# Shaping an antibody against a PqqD family protein

The target was a PqqD family protein from Enterocloster aldenensis, and the sequence used may represent just one domain of it. Its site was a largely helical surface bearing several acidic side chains, together with a loop near the C-terminus.

Target sequence: MCDILEKERAEGKAEGKAEGMAEGIAAFILDNLEEHKTEEQILAKLVKRFSLSREEAGKYLAEYVPKD

Starting antibody Fv: VH: QVQLQESGPGLVKPSETLSLTCTVSGGSGSIRLHYWGWIRQPPGKGLEWIGSIIGRRLTSYNPSLKSRVTISVDTSKNQFSLKMNSMTAADTAVYYCARGLRQPSGTPPPRRSYAFDYWGQGTLVTVSS VL: QSALTQPPSVSGAPGQRVAISCTGSSANIGAGYPVHWYQQLPRTAPKLLIYGNSKRPSGVPDRFSGSQSGTSASLVITGLQPEDEADYFCQSYDGSLRASVFGTGTKVTVL

Computed backbone of the complex, before any changes:
């Protein structure tokens, strides 16, 4: 019983932290788009601010700025 | 001015799945550039947050409902949707879709309470056999 | 069990001041999550009245004001008008529940 509850608590913590980072990245991207920053400017800021690889930053950005 | 309109069945049988759609119109913003939420209100009672979606697929759900809720976006139709499985009489409520208001730049991330600045008119969903 | 508790009702005469409390905890308002307020007229959708503790959207009269202190928040209506008769809900985020939460609601009656 304790093992199951501890596992569920740990999974909830990890899920919450991942959700929080993704929400923070989303808000950051949307704020910069509203301020009319370019995709290149946003990518550079994502890499620096969130310690992301350029590939990771590009994946996040693509969710909000589709290639059209 | 942004307008939101809920659509879907007003009557659902117990154990079946509710499917609601919110159509967003009247604004210049793409649906994937905004925060969207579903909120319900049982007749004569208070408001309950069901879940939200940021952009195309960044979802969060009320943990009390999470096992049976899915929120999704259709960018081509400028719509977002709610599916809720295993409906019971306790799920009878007016269901609202709403747009979330993003906090100003520089606010620390995440788990924020964001407000809902535009609401649909609401649609009554009754769960009855 | 409600994470945000409001008085069920408050009342006042036209022109008077009424205050609506929103009592939370260290898991929500006390953790620094902002409080928002909604007005719901009979048989209508909620309308955003106050956001970010104290900010008014365009079109909301300045006789509506919000504040936050400790684990609680307050909505104040001065110069009470007959059209202010409605239900009022607070909202915040609760870190323990990991959910956006609405208060229990307050009916304002204009005498």
């Amino acid at each position: 019983m304790c093992d199951i509850l501890e596992k569920e608590r740990a999974e909830g913590k990890a899920e919450g932290k991942a959700e929080g980072m993704a929400e923070g990245i989303a808000a950051f991207i949307l704020d910069n788009l509203e301020e009319h920053k370019t995709e290149e400017q946003i990518l550079a800021k994502l890499v620096k601010r969130f310690s992301l690889s350029r590939e990771e930053a590009g994946k996040y950005l693509a969710e909000y700025v589709p290639k059209d | 001015q942004v307008q939101l309109q809920e659509s879907g069945p007003g009557l659902v049988k117990p154990s079946e799945t509710l499917s609601l759609t919110c159509t967003v119109s009247g604004g210049s913003g793409s649906i994937r550039l905004h925060y969207w939420g579903w909120i319900r209100q049982p007749p004569g009672k208070g408001l309950e947050w069901i879940g939200s979606i940021i952009g195309r697929r960044l979802t969060s759900y009320n943990p009390s409902l999470k096992s049976r809720v899915t929120i999704s976006v259709d960018t081509s139709k400028n719509q977002f949707s709610l599916k809720m499985n295993s409906m019971t009489a306790a799920d009878t409520a007016v269901y609202y879709c709403a747009r979330g208001l993003r906090q100003p730049s520089g606010t620390p991330p995440p788990r924020r309470s964001y407000a809902f600045d535009y609401w649909g008119q609401g649609t009554l969903v009754t769960v009855s056999s | 069990q409600s994470a945000l508790t409001q008085p069920p009702s408050v009342s006042g005469a036209p022109g008077q001041r009424v205050a609506i409390s929103c009592t939370g905890s260290s898991a929500n308002i006390g953790a620094g999550y902002p409080v928002h307020w909604y007005q719901q007229l009979p048989r209508t959708a909620p309308k955003l009245l106050i956001y970010g503790n104290s900010k008014r959207p365009s079109g909301v009269p300045d006789r509506f004001s919000g504040s936050q202190s400790g684990t609680s928040a307050s909505l104040v209506i001065t110069g009470l008008q007959p059209e202010d008769e409605a239900d009022y809900f607070c909202q915040s985020y609760d870190g323990s529940l990991r959910a956006s939460v609405f208060g229990t609601g307050t009916k304002v009656t204009v005498l």

All structures here were computed, and every verdict on binding is a prediction drawn from a modelled interface, not a measurement. Residues are numbered sequentially along each chain, without an antibody numbering scheme. Each round made substitutions in the running best, initially the starting Fv, and was judged against it.

## The heavy-chain loops across the site

Round 1 made heavy-chain R57F/P109H/R111Y/R112D. Arg57 had formed a salt bridge with target Glu63, and Pro109 had no stable contact. Arg111 had a backbone hydrogen bond to target Glu23, which Arg112 only grazed. The predicted call was reduced binding, and the starting Fv was retained. No reliable pose emerged, but trading three arginines for neutral or acidic residues plausibly suited this acidic surface poorly.

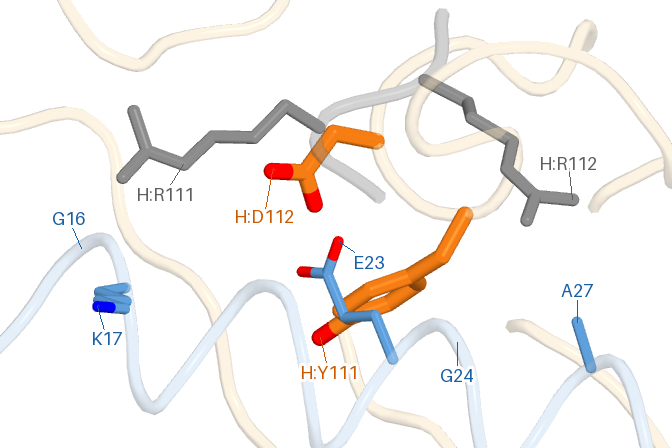
Heavy-chain R111Y/R112D laid onto the earlier design's pose near target Gly16, Glu23 and Gly24, with old side chains gray, new ones orange and target residues blue. Each close-up shows one of several predicted models, with close polar atoms joined by dashes; some don't hold up in repeat predictions, and the text doesn't count them.

Round 2 made heavy-chain R32F/R111Y. Arg32 had rested on target Tyr64 and Pro66, while Arg111 had its backbone bond to target Glu23. The pair was predicted to favor complex formation and became the running best.

Phe32 covered target Tyr64, Val65 and Pro66. Tyr111 lay against target Gly20, Glu23 and Gly24 and hydrogen-bonded to the Gly20 backbone. Heavy-chain Arg56 also exchanged its salt bridge with target Glu63 for bonds to the backbone of target Glu63 and Val65. Glycines leave room for a flat ring on a helix, and the Tyr64 patch is hydrophobic, so either aromatic could have helped.

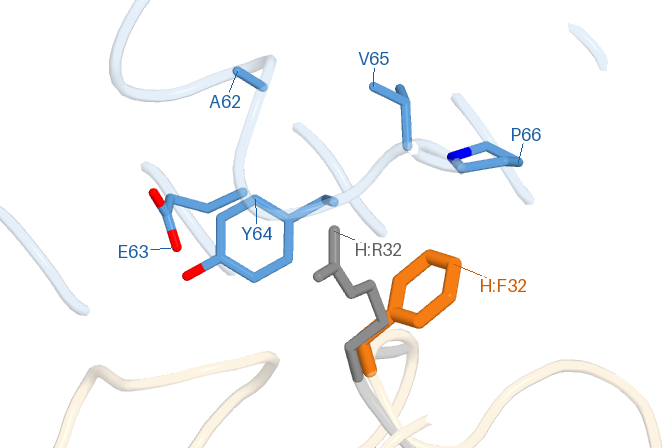
Heavy-chain R32F beside target Tyr64, Val65 and Pro66.

Round 3 tested heavy-chain L33R, replacing a leucine that packed against target Leu30. The variant was predicted to be a stronger binder and was carried forward. Arg33 kept that contact, reached target Leu33 and hydrogen-bonded to the backbone of target Tyr64. Arginine probably suited the spot because its long stem could pack like leucine while its tip reached a carbonyl.

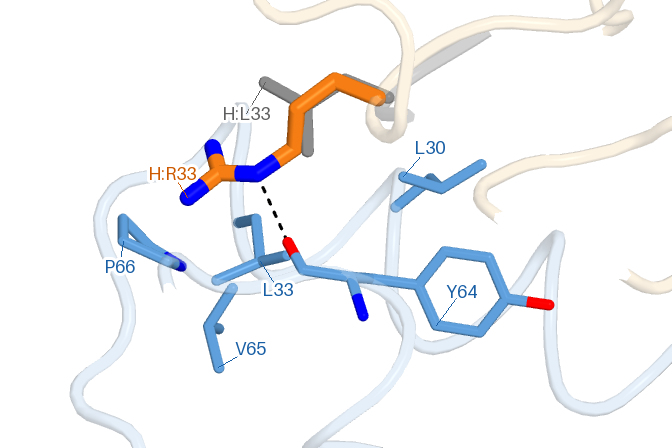
Heavy-chain L33R among target Leu30, Leu33 and Tyr64.

## Around target Glu63 and the C-terminal loop

Round 4 tested heavy-chain R56Y. Arg56 had bonded to the backbone of target Glu63 and Val65 and packed against Glu63 and Lys67, despite sharing the lysine's charge. Predicted affinity fell sharply, and Arg56 stayed. The variant could not be placed with confidence, but a rigid tyrosine probably could not reproduce arginine's several hydrogen bonds.

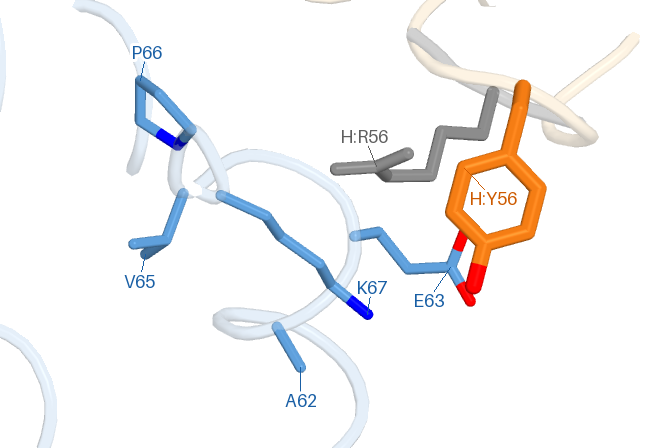
Heavy-chain R56Y near target Glu63, Val65 and Lys67.

Round 5 made heavy-chain F32R/R33L/R57S/Y111R, restoring three starting residues and shortening a fourth. Phe32 had covered target Tyr64 to Pro66, Arg33 the two target leucines, and Tyr111 the stretch around target Gly24. Arg57 had paired with target Glu63. The resulting binder was expected to grip much less firmly and was dropped.

Arg32 touched only target Pro66, Leu33 lacked the backbone bond, and Arg111 scarcely reached the target. Ser57 offered target Glu63 a hydrogen bond but no opposite charge. Several of these losses probably added up.

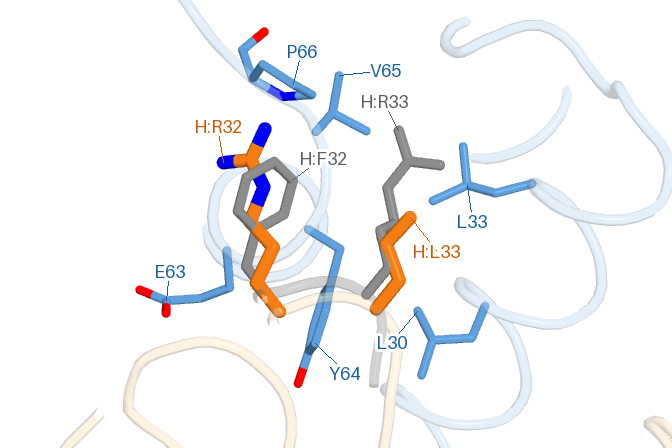
Heavy-chain F32R/R33L beside target Leu30, Leu33, Tyr64 and Pro66.

## CDR-H3 on the helix, with the neighboring loops

Round 6 made heavy-chain S105R/R112Q. Ser105 had packed against target Ala27 and hydrogen-bonded to Asp31. Arg112 by now bonded to the backbone of target Gly16 and formed a salt bridge with Glu23. With this pair, the antibody was predicted to bind less avidly, so it was set aside. Arg105 gained a salt bridge with target Glu35, whereas Gln112 kept a neutral hydrogen bond and packing with target Glu23 and lost Gly16. The loss of these anchors at position 112 may have been the cost.

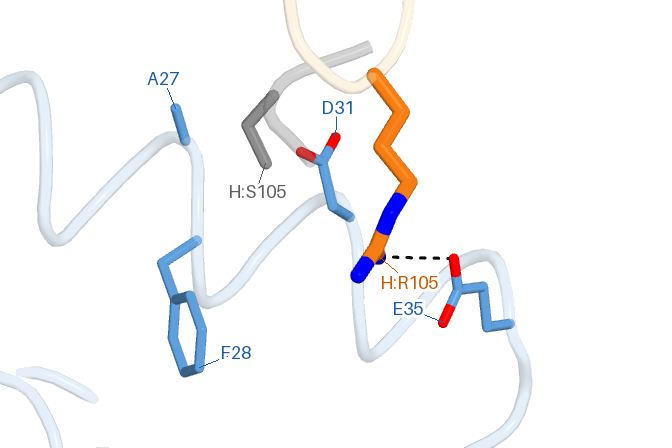
Heavy-chain S105R near target Ala27, Asp31 and Glu35.

Round 7 made heavy-chain F32P/R57Y, replacing the ring on target Tyr64 to Pro66 and the charge paired with target Glu63. The prediction was greatly reduced binding, and the running best stood. There was no dependable pose to inspect. Proline offers less surface and constrains the backbone, while tyrosine cannot form a salt bridge, so both were plausible liabilities.

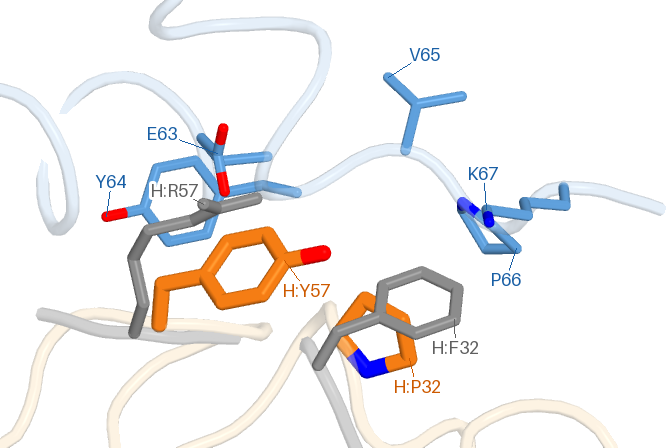
Heavy-chain F32P/R57Y near target Glu63, Tyr64 and Pro66.

Round 8 tested heavy-chain Y111H. Tyr111 had bonded to the backbone of target Gly20 and packed against Glu23 and Gly24. The substitution was expected to leave complex formation about unchanged, and tyrosine was kept. His111 preserved those contacts and added a bond to the backbone of target Gly24, suggesting that another flat ring could do the same job.

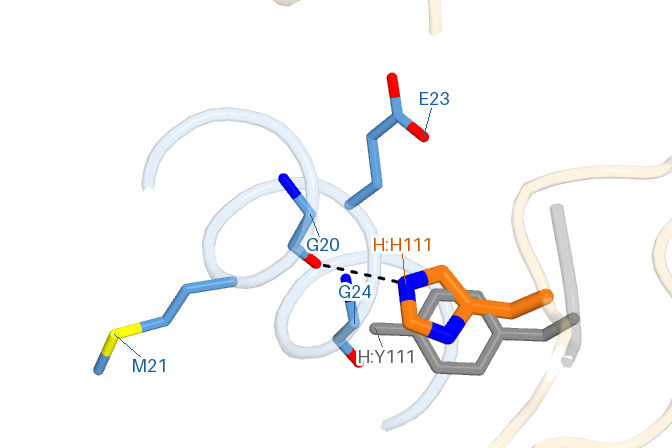
Heavy-chain Y111H against target Gly20, Glu23 and Gly24.

Round 9 tested heavy-chain S105R alone, removing the serine that touched target Ala27 and Asp31. The variant was modelled as about an equally effective binder and was not adopted. Arg105 sat near the like-charged target Arg49, and heavy-chain Tyr111 lost its bond to target Gly20. The contacts did not explain why this was tolerated, but the result pointed toward R112Q, alone or in combination, as the problem in round 6.

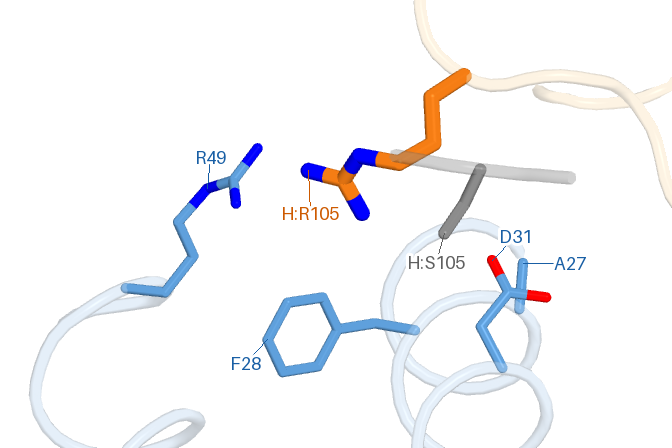
Heavy-chain S105R with target Ala27, Asp31 and Arg49.

## CDR-H1, CDR-H2 and the surrounding contacts

Round 10 made heavy-chain F32Y/R33N/L58F/S60V. Phe32 had covered target Tyr64 to Pro66, and Arg33 had spanned target Leu30, Leu33 and Tyr64. Leu58 had packed against target Ala22 and Glu23, and Ser60 had just brushed that glutamate. Predicted affinity dropped steeply, and the set was discarded. No trustworthy pose was found. Asparagine may have been too short to replace Arg33, or phenylalanine too bulky at position 58.

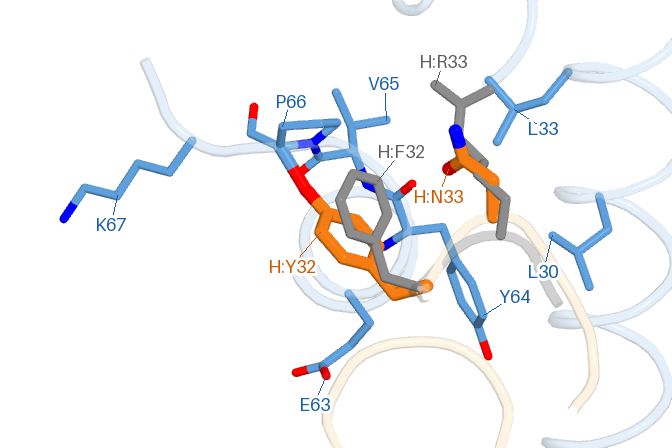
Heavy-chain F32Y/R33N near target Leu30, Leu33, Tyr64 and Pro66.

Round 11 made heavy-chain R56K/Y111V. Arg56 had held the backbone of target Glu63 and Val65, while Tyr111 lay along target Gly20 to Gly24. This yielded a binder expected to grip far less firmly, and it was not kept. Lys56 still found backbone partners, target Ala62 and Val65, but lost the packing against Lys67. Val111 contacted only target Glu23. Losing the ring over the glycines was a plausible cause, although the lysine could have contributed.

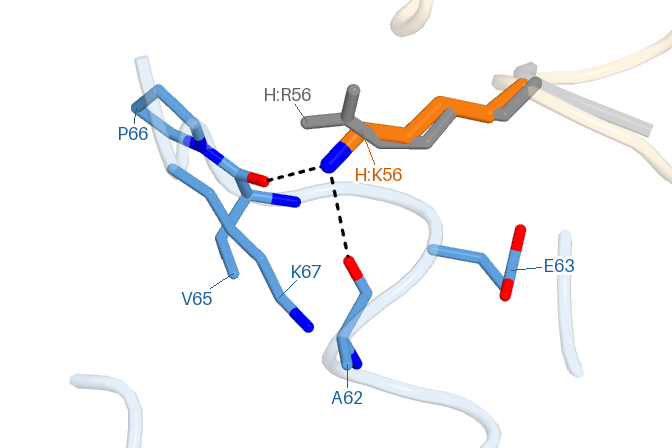
Heavy-chain R56K beside target Ala62, Glu63, Val65 and Lys67.

Round 12 made heavy-chain R57F/Y111N, replacing the salt bridge to target Glu63 and the ring on target Glu23 and Gly24. The antibody was predicted to bind much less avidly, so the running best remained. Phe57 hardly met target Glu63, and Asn111 made no lasting contact. Two separate footholds appeared to have gone at once.

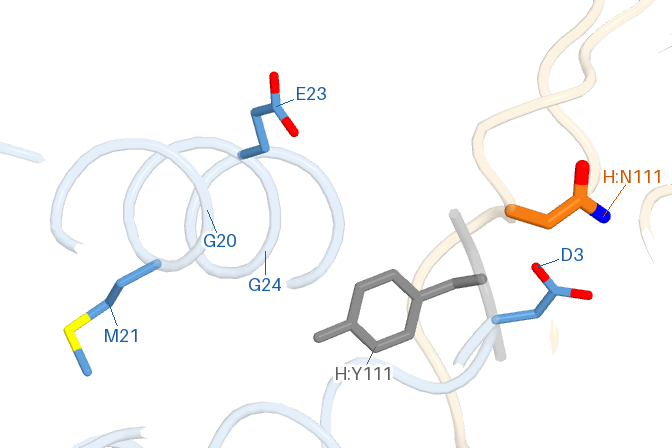
Heavy-chain Y111N near target Gly20, Glu23 and Gly24.

Round 13 tested heavy-chain R57G, removing the side chain that packed and paired with target Glu63. The predicted call was a large loss of binding, and Arg57 stayed. Gly57 made only a backbone hydrogen bond to that glutamate, and heavy-chain Tyr111 lost its bond to target Gly20. This single substitution implied that Arg57 mattered in its own right, probably through both charge and packing.

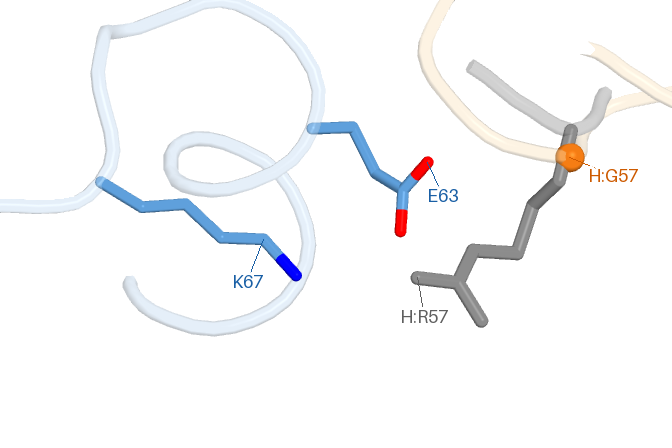
Heavy-chain R57G near target Glu63 and Lys67.

Round 14 made heavy-chain R33W/Y35A/I54V/R112Y. Arg33 and Tyr35 had both packed against target Leu30, and Ile54 had lightly touched target Glu23, Ala26, Leu30 and Tyr64. Arg112 had engaged target Gly16 and Glu23. The set was predicted to disfavor complex formation strongly and was dropped. The pose was too uncertain to read, though reshaping the cover over target Leu30 while removing two positive charges may have been too disruptive.

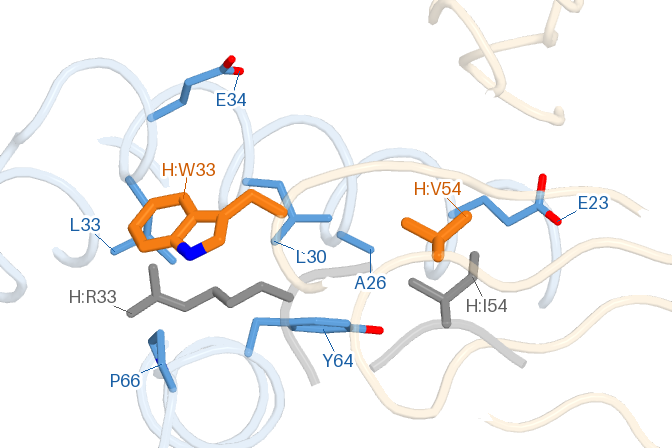
Heavy-chain R33W/I54V among target Ala26, Leu30, Leu33 and Tyr64.

Round 15 combined heavy-chain F32Y with light-chain R98Y. Phe32 had packed against target Tyr64 to Pro66, and Arg98 had formed a salt bridge with target Glu19. The variant was predicted to bind about equally well, so neither substitution was carried forward. Heavy-chain Tyr32 kept all the phenylalanine's contacts. Light-chain Tyr98 packed against target Lys13 and Gly16, while heavy-chain Lys66 gained a salt bridge with target Glu15. These new contacts may have offset the lost charge pair.

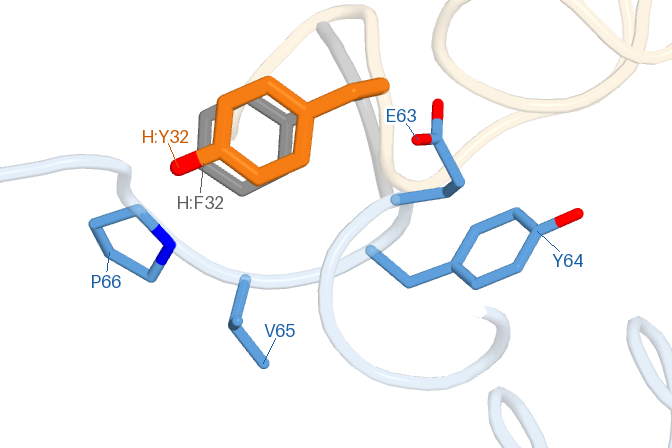
Heavy-chain F32Y against target Tyr64, Val65 and Pro66.

Round 16 made heavy-chain Y35Q/R57E. Tyr35 had rested on target Leu30, and Arg57 had paired with target Glu63. Predicted affinity went down, and the running best held. Gln35 made no consistent contact, and Glu57 put a negative charge beside the target's glutamate, both plausible costs. The contacts did not explain why this decline was milder than with R57G.

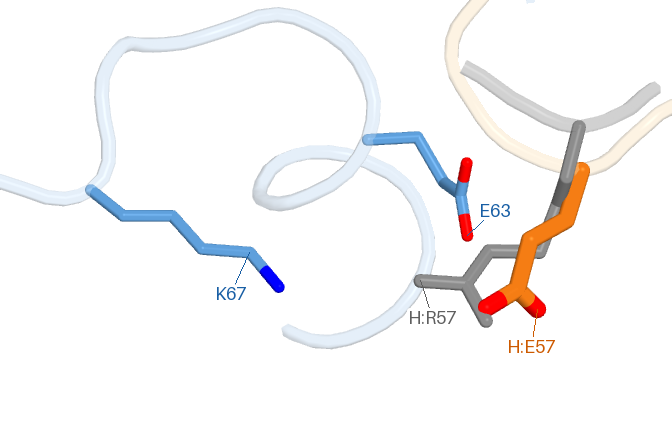
Heavy-chain R57E near target Glu63 and Lys67.

## CDR-H3 along the helical face

Round 17 made heavy-chain P104K/S105R/P110N/Y111W. Pro104 had skimmed target Asp31, Ser105 had contacted target Ala27 and Asp31, and Pro110 had no stable partner. Tyr111 had lain along target Gly20 to Gly24. The resulting binder was predicted to grip more firmly and became the running best.

Lys104 formed a salt bridge with target Glu34. Arg105 formed another with target Glu35 and kept a backbone bond to Asp31. Trp111 packed against target Gly24, Ala27 and Phe50, while Asn110 remained without a steady contact. Added charge pairing and a broader ring could both have helped, but no one substitution could be credited, and S105R alone had made little difference.

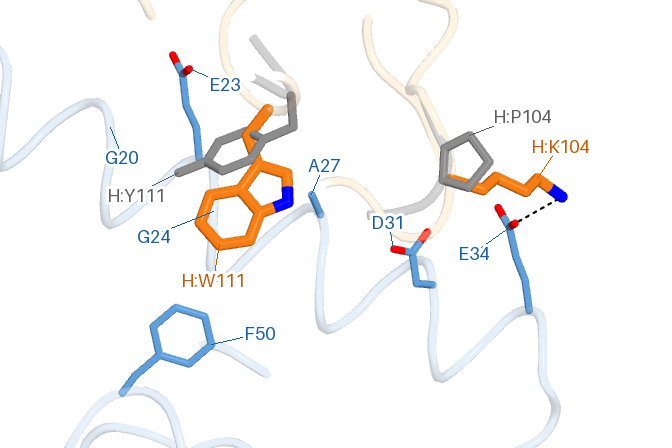
Heavy-chain Y111W/P104K with target Gly24, Ala27, Glu34 and Phe50.

## The whole interface

The round 17 design was the best overall, carrying heavy-chain R32F/L33R/P104K/S105R/P110N/R111W relative to the start. It was predicted to bind far better than the starting Fv, with moderate confidence in the modelled interface.

Final antibody Fv: VH: QVQLQESGPGLVKPSETLSLTCTVSGGSGSIFRHYWGWIRQPPGKGLEWIGSIIGRRLTSYNPSLKSRVTISVDTSKNQFSLKMNSMTAADTAVYYCARGLRQKRGTPPNWRSYAFDYWGQGTLVTVSS VL: QSALTQPPSVSGAPGQRVAISCTGSSANIGAGYPVHWYQQLPRTAPKLLIYGNSKRPSGVPDRFSGSQSGTSASLVITGLQPEDEADYFCQSYDGSLRASVFGTGTKVTVL

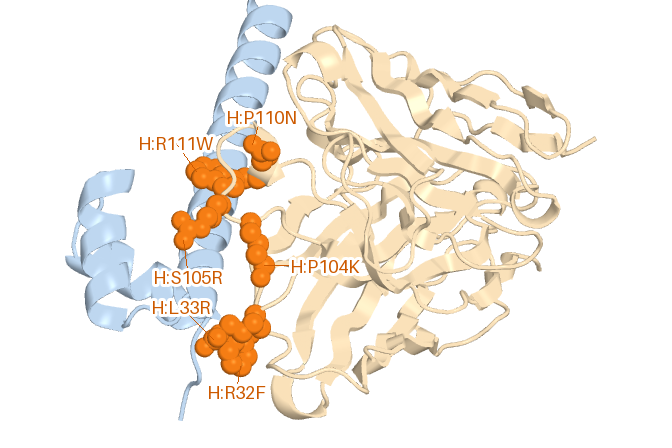
The final complex, with the target pale blue, the binder pale orange and side chains that differ from the start as orange spheres.

For this target, the predictions favor positive side chains facing its acidic residues. The clearest case was heavy-chain Arg57 against target Glu63. Heavy-chain Arg102, Lys104 and Arg105 together met target Asp31, Glu34 and Glu35. Light-chain Arg98 paired with target Glu15 and Glu19, although it appeared replaceable.

They also favor arginine where it can reach the target's backbone: heavy-chain Arg33 at target Tyr64, heavy-chain Arg56 at target Glu63 and Val65, and, less certainly, heavy-chain Arg112 at target Gly16.

On the uncharged patches, the predictions favor rings: phenylalanine or tyrosine at heavy-chain 32 over target Tyr64 to Pro66, and tyrosine, histidine or tryptophan at heavy-chain 111 over target Gly24. Heavy-chain Tyr35 and Leu58 supplied further packing on target Leu30 and Ala22, respectively.

They argue against neutral or acidic replacements for heavy-chain Arg57 and against tyrosine at heavy-chain 56. On evidence from combined substitutions only, they also discourage non-aromatic residues at heavy-chain 32 and 111, and replacing heavy-chain Tyr35 or Arg112.